User: The target is a SnoaL-like domain-containing protein from Flavobacteriaceae.

Target sequence: MTTQEVADKLVSLCREGKYPEAYGLYANDAVSIEMPGVPNEVTEGLDNILKGFEQWASMIEESHGGTVGDPVVAGNHFVVPMTSDVTFKDGRRVNMEELSMYQVEGGKIKKASFHYDPTTMF

Starting minibinder: MLTKKEEQIKKAEEMMKAKGKSDEIVKEAVKILREMEYDETGPSPYLLMIFREALREAQKRLQ

Co-folded model of the target and the binder:
């Protein structure tokens, strides 16, 4: 798969809410990176990335919606703007707005990085 | 080895200091984090919200 094909497939799956299937686009040794200095900044390996997603999903009481924007592709990278608004089972609510950036190698996502302003939390 | 919660508190302290929060505010926020009940297995966006809650409460107490 080309970088554009990976991007289009990821966005299609995410828009359909097929998040576990979207992880099928990841290499087994993929790395996930949050903003510098945040807790759990780096997650190595697809198994660990999936565990993080499963934990996220298990904590959700209610989804208030979200968006998956059109991908922007440059070389072996693409960026997708995404939003998510969820209430967790403990009653706490997170409204995330981020740019999800992906590096593609050999037709698979090797690196995912998520860009948001953590300082608005402080 | 630190517990998961202590690792999170250490990270929160480092972030607050890096943002220039006073030692007094950071110390109070750390105290509040130790008192809080939250899901320690939560992903980064959730944990950052927890840190913000503690910092905001610390700032309110010290006004």
């Amino acid at each position: 798969m080309t970088t554009q094909e990976v991007a289009d497939k990821l966005v299609s799956l995410c828009r359909e809410g097929k998040y576990p299937e979207a992880y099928g686009l990841y290499a087994n040794d993929a790395v996930s990176i949050e903003m510098p200095g945040v807790p759990n900044e780096v997650t190595e390996g697809l198994d660990n990335i999936l565990k993080g997603f499963e934990q996220w999903a298990s904590m959700i009481e209610e989804s208030h919606g979200g968006t998956v924007g059109d991908p922007v592709v440059a070389g072996n990278h693409f960026v997708v703007p995404m939003t998510s608004d969820v209430t967790f089972k403990d009653g706490r609510r997170v409204n995330m707005e981020e740019l999800s950036m992906y590096q593609v190698e050999g037709g698979k996502i090797k690196k995912a990085s998520f860009h948001y302003d953590p300082t608005t939390m402080f | 080895m630190l517990t998961k919660k202590e690792e999170q508190i250490k990270k929160a302290e480092e972030m607050m200091k890096a943002k220039g929060k006073s030692d007094e505010i950071v110390k109070e926020a750390v105290k509040i984090l130790r008192e809080m009940e939250y899901d320690e297995t939560g992903p980064s966006p959730y944990l950052l919200m927890i840190f913000r809650e503690a910092l905001r409460e610390a700032q309110k107490r010290l006004q």

All structures here are modelled, and every effect on binding is an estimate that has not been tested experimentally.

As a first step, can the binder's M16S variant out-bind the starting design?

Reply: No, it is predicted to fall short. M16, in the binder's first helix, rests against the target's F122. With serine there, the model cannot place the binder reliably, so the new contacts are unknown. A small polar side chain is probably a poor substitute for methionine beside an aromatic ring. The starting design remains the current lead.

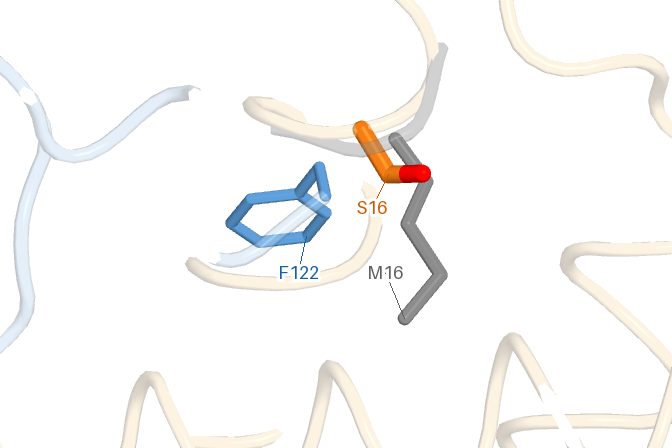
M16S near target F122, with the variant laid onto the earlier pose, the old side chain in gray, the new one in orange and the target in blue. Here and below, any dashes link polar atoms that lie close in one sampled model; the text counts only contacts that most of the models share.

User: Tighter or looser binding after T41Q?

Reply: Neither, really, in the prediction. Threonine and glutamine at this binder loop position both only graze the target's Q55, which suggests that the side chain contributes little. T41 stays.

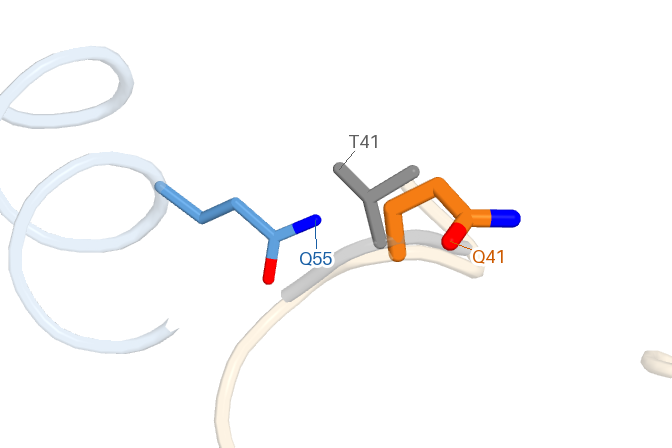
T41Q beside target Q55.

User: Good or bad for binding: M49V?

Reply: Good, by the model's estimate. M49, in the binder's third helix, only skims the target's R93, V94 and M121, whereas valine settles against target M59 and F88. Binder S44 also gains contact with target V38 and a hydrogen bond to the backbone of target N40, though binder M15 loses V38. The compact, branched side chain seems to seat the helix better on this hydrophobic patch. This variant becomes the current lead.

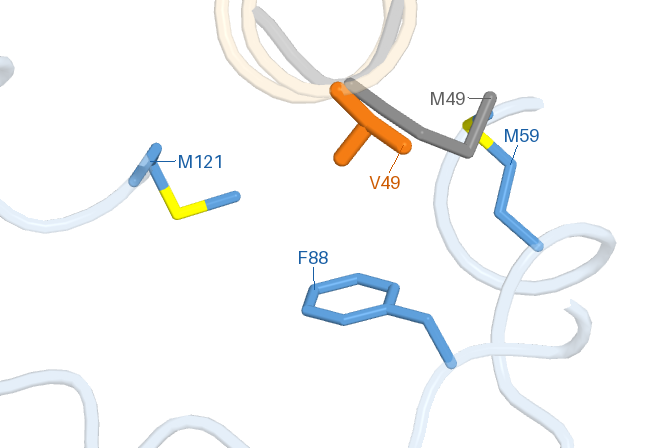
M49V with target M59, F88 and M121, the old binder laid onto the new pose.

User: Does the G42Q variant bind the target less well than the current lead?

Reply: Yes, it is expected to bind less well. The binder loop keeps its backbone hydrogen bond to target N40, and glutamine adds contact with target Q55. Binder K11 gains a salt bridge to target E41, but binder D39 loses its hydrogen bond to Q55, and binder R52 approaches the similarly charged target R92. The loop may also need glycine's flexibility. G42 is kept.

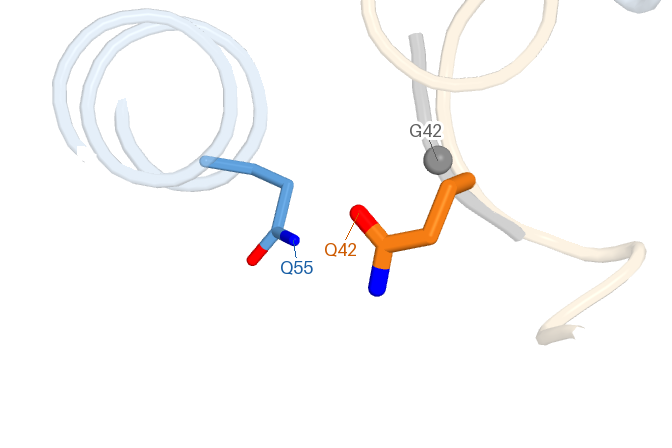
G42Q beside target Q55.

User: I only have budget for variants that improve binding. Does K21R qualify?

Reply: It qualifies; predicted binding goes up. K21, in a binder loop, has no lasting contact with the target, while arginine forms a hydrogen bond to the backbone of target F122. Its longer reach and additional hydrogen-bond donors probably make that possible. Binder L48 also shifts from target M121 to F122, and binder V49 picks up M121. The gain comes despite binder R52 nearing target R92, and K21R joins the current lead.

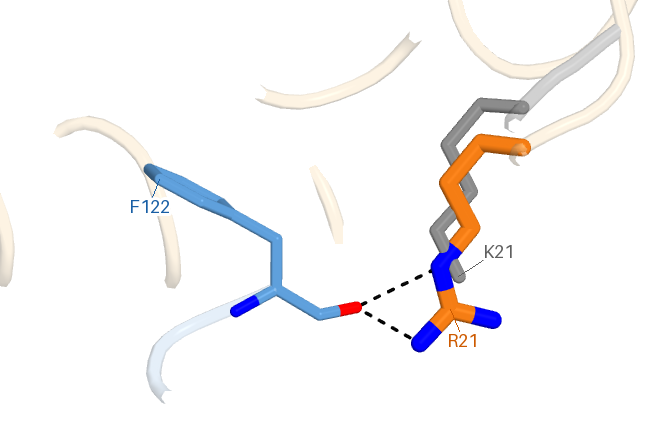
K21R beside target F122.

User: What verdict would you give D39Q for binding the target?

Reply: Unfavourable; computed binding goes down. Either residue in this binder loop hydrogen-bonds to target Q55, so the local contact does not explain the drop. Losses in the first helix may matter: binder Q8 leaves target P39, and binder K19 leaves target T119. D39 stays.

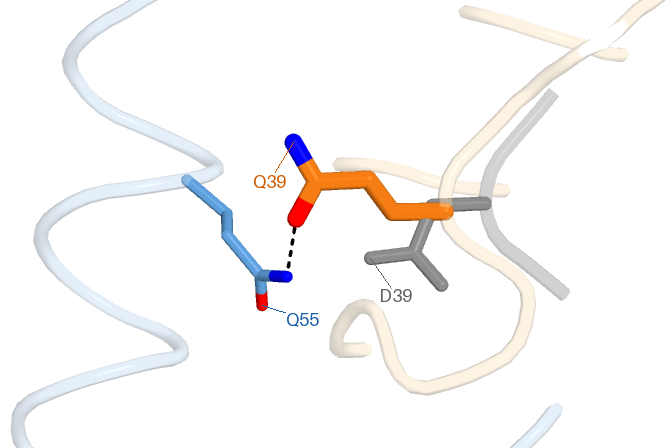
D39Q beside target Q55.

User: Can a variant with both K4E and R52E out-bind the current lead?

Reply: No, it falls short in the model. Binder K4 only brushes target N40, and E4 has no steady partner. Binder R52 forms a salt bridge with target D90 while lying against target R92 and M121. E52 pairs with R92 instead, relieving the like-charge encounter, and also reaches target F122. That looks attractive, but the D90 bridge is gone and binder V49 loses M121. Neither replacement can be blamed alone, and both are dropped.

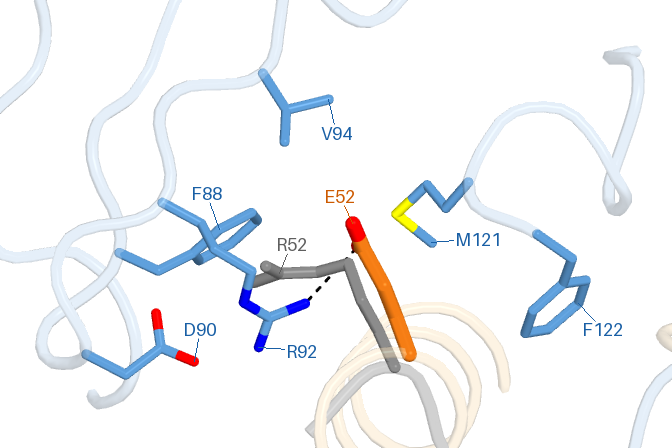
R52E among target F88, D90, R92, V94, M121 and F122.

User: Tighter or looser binding after L48M with R52A?

Reply: Tighter, the prediction says. In the binder's third helix, L48 touches target F122, while methionine spans target V38, P118 and F122. Binder A52 keeps contact with target M121, shedding both the salt bridge to target D90 and the like-charge encounter with target R92. Binder S44 loses its hydrogen bond to target N40. Broader nonpolar packing and less repulsion could each help, and this step does not separate them. Both enter the current lead.

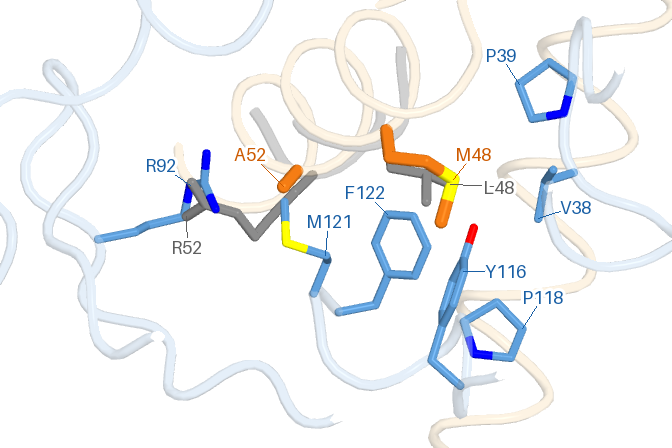
L48M and R52A among target V38, P39, R92, Y116, P118, M121 and F122.

User: Good or bad for binding: A18T with A52L?

Reply: Bad, as modelled. Binder T18 presses on target T119, which alanine hardly reaches. Binder L52 adds target F88 and R92 to its M121 contact, while binder V49 loses M121. Extra bulk at either site may disturb the fit of its neighbours. Both alanines stay.

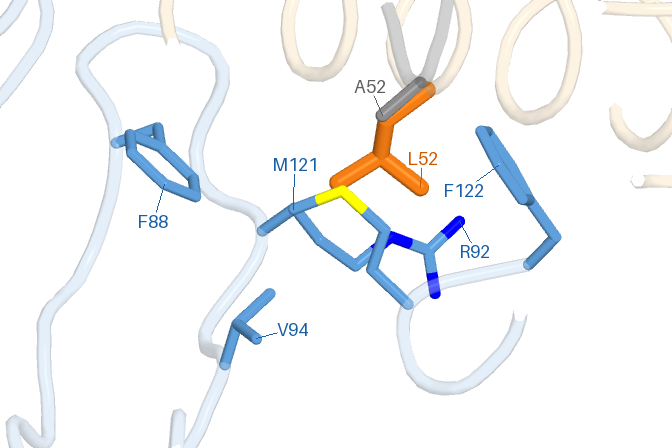
A52L among target F88, R92, V94, M121 and F122.

User: Does the variant with K19R and L47F bind less well than the current lead?

Reply: Yes, far less well by prediction. Binder K19 lies against target T119 and F122, and binder L47 against target P39 and N40. The variant has no dependable bound arrangement from which to read contacts. One or both larger side chains may not fit, and neither is kept.

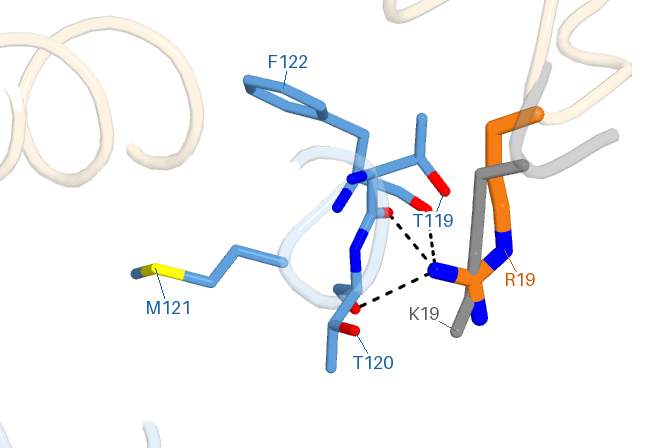
K19R with target T119, T120, M121 and F122.

User: If I pay only for improved binding, does Y46F qualify?

Reply: It doesn't; predicted binding is flat. Both rings, near the start of the binder's third helix, lie against target Q55 and M59, so the tyrosine hydroxyl appears dispensable here. The current lead is unchanged.

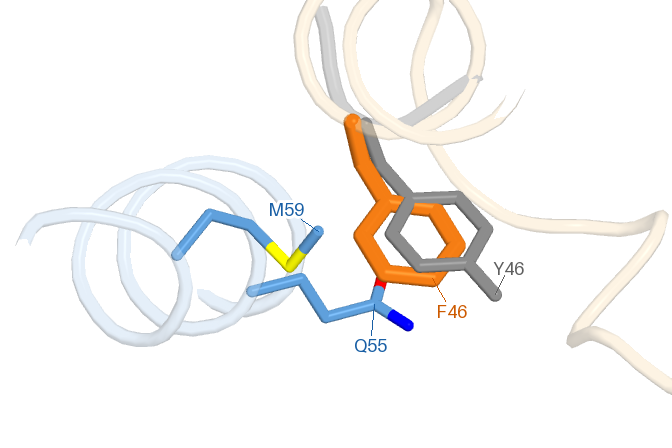
Y46F beside target Q55 and M59.

User: What is your verdict on R56P?

Reply: Neutral; computed binding is about the same. Binder R56 hydrogen-bonds to the backbone of target D90 and leans on target R92, and proline keeps only the latter contact. Binder M15, M48 and A52 gain contacts with target V38, P39 and F122, respectively, which may offset the lost bond and proline's usual strain on a helix. The replacement is not adopted.

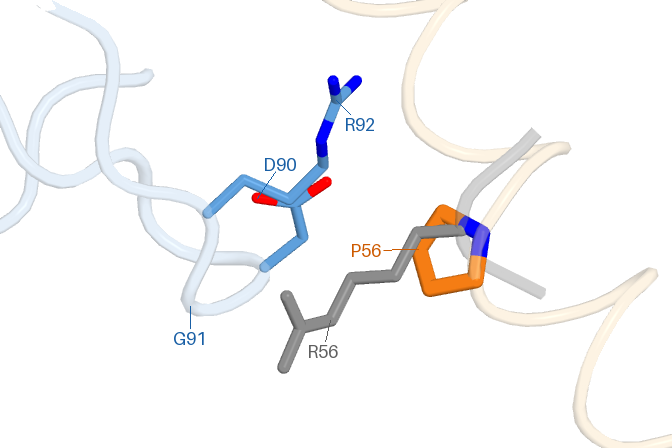
R56P with target D90, G91 and R92.

User: Can the L55Y variant out-bind the current lead?

Reply: No, the model has them tied. Leucine and tyrosine both meet target F122, so the ring seems to offer nothing extra. Binder M15 gains target V38, while binder V49 loses target M121. L55 stays.

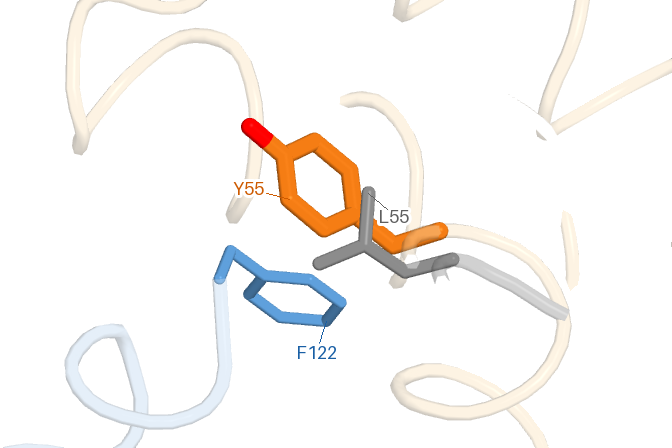
L55Y beside target F122.

User: Tighter or looser binding after Y46V with R56T?

Reply: Tighter, as computed. Binder V46 keeps tyrosine's contacts with target Q55 and M59 and adds target W56, perhaps because a smaller side chain can nestle closer. Binder T56 gives up arginine's contact with target R92 and its bond to the backbone of target D90, instead resting on D90 with a hydrogen bond of its own. Binder D39 loses its bond to target Q55. Either replacement could supply the gain, and both join the current lead.

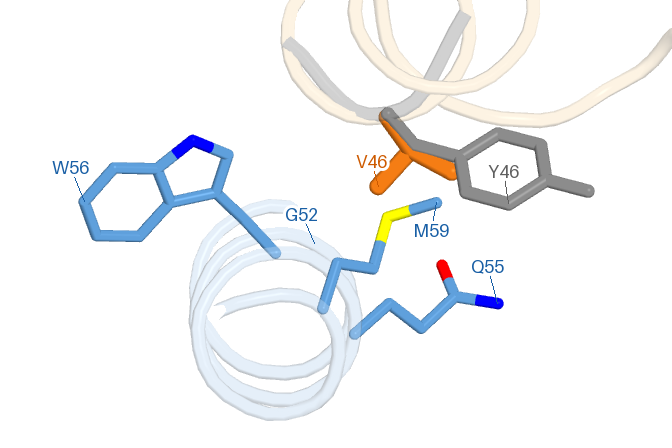
Y46V among target G52, Q55, W56 and M59.

User: Does the V49M variant bind less well than the current lead?

Reply: Yes, its predicted binding is weaker. Methionine touches the same target residues as valine: M59, F88 and M121. Along the same helix, however, binder V46 loses target W56, binder A52 loses M121, and binder T56 loses its hydrogen bond to target D90. New contacts from binder K4, K11 and M48 apparently do not compensate. As the earlier M49V step suggests, the longer side chain may keep this helix from seating well. V49 stays.

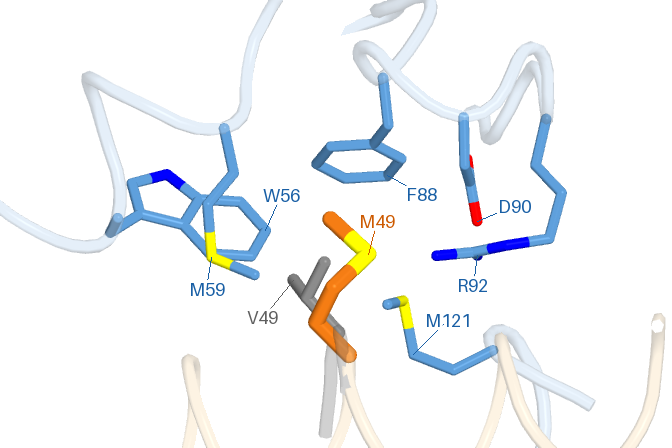
V49M among target W56, M59, F88, D90, R92 and M121.

User: Good or bad for binding: Q8S with A18I?

Reply: Bad, according to the prediction. Binder Q8 rests on target P39, which the shorter serine scarcely reaches. Binder I18 makes fuller contact with target T119 than alanine does. Binder K11 trades its hydrogen bond to the backbone of target V38 for contact with target G37, and binder K4 gains a bond to target N40. A poorer hold on V38 and P39, or bulk at binder position 18, could be responsible. Neither replacement is kept.

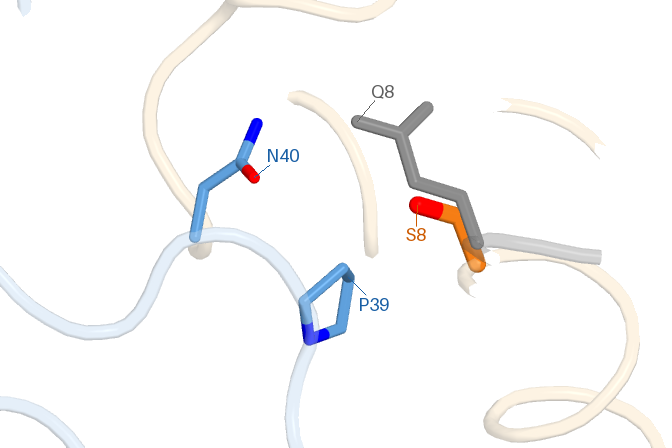
Q8S beside target P39 and N40.

User: Which design is best overall?

Reply: The one carrying K21R, Y46V, L48M, M49V, R52A and R56T. It is predicted to bind far better than the starting design, with a confidently modelled interface.

Final sequence: MLTKKEEQIKKAEEMMKAKGRSDEIVKEAVKILREMEYDETGPSPVLMVIFAEALTEAQKRLQ

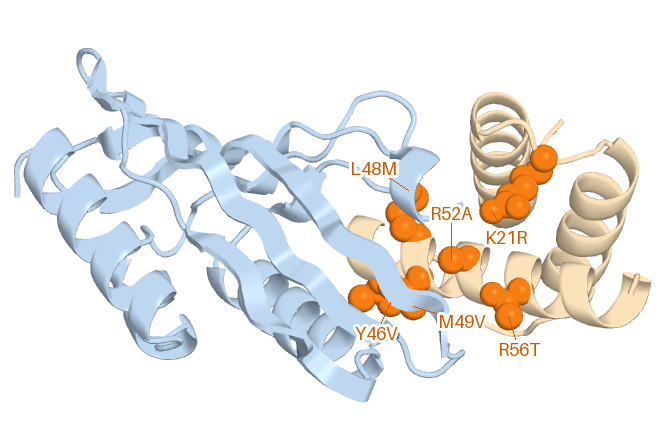
The final complex, with the target in pale blue, the binder in pale orange and the side chains that differ from the start as orange spheres.

User: What does this target want from a binder?

Reply: The predictions favour a nonpolar face on the third helix, with side chains sized to fit. Compact V46 and V49 cover the target's W56, M59 and F88 between them, with the firmest evidence for V49. Flexible M48 spans target V38, P118 and F122, and small A52 sits by target M121. Target F122 is a hub: binder M15, M16, K19, M48, F51, A52 and L55 surround it, and binder R21, favourable on its own, bonds to its backbone.

Around that core, the favoured design has binder Q8 and L47 on target P39, binder K11 bonded to the backbone of target V38, binder G42 bonded to target N40, and a short polar residue, T56, at target D90. Support for V46, M48, A52 and T56 comes only from paired replacements.

The predictions argue against serine at binder position 16, glutamine at 39 or 42, and methionine at 49. Less certainly, since these changes come in pairs, they discourage enlarging positions 18, 19, 47 or 52, shortening 8, or placing glutamate at 4 and 52. An added contact alone is a poor guide here, because several variants gain one and still lose predicted affinity.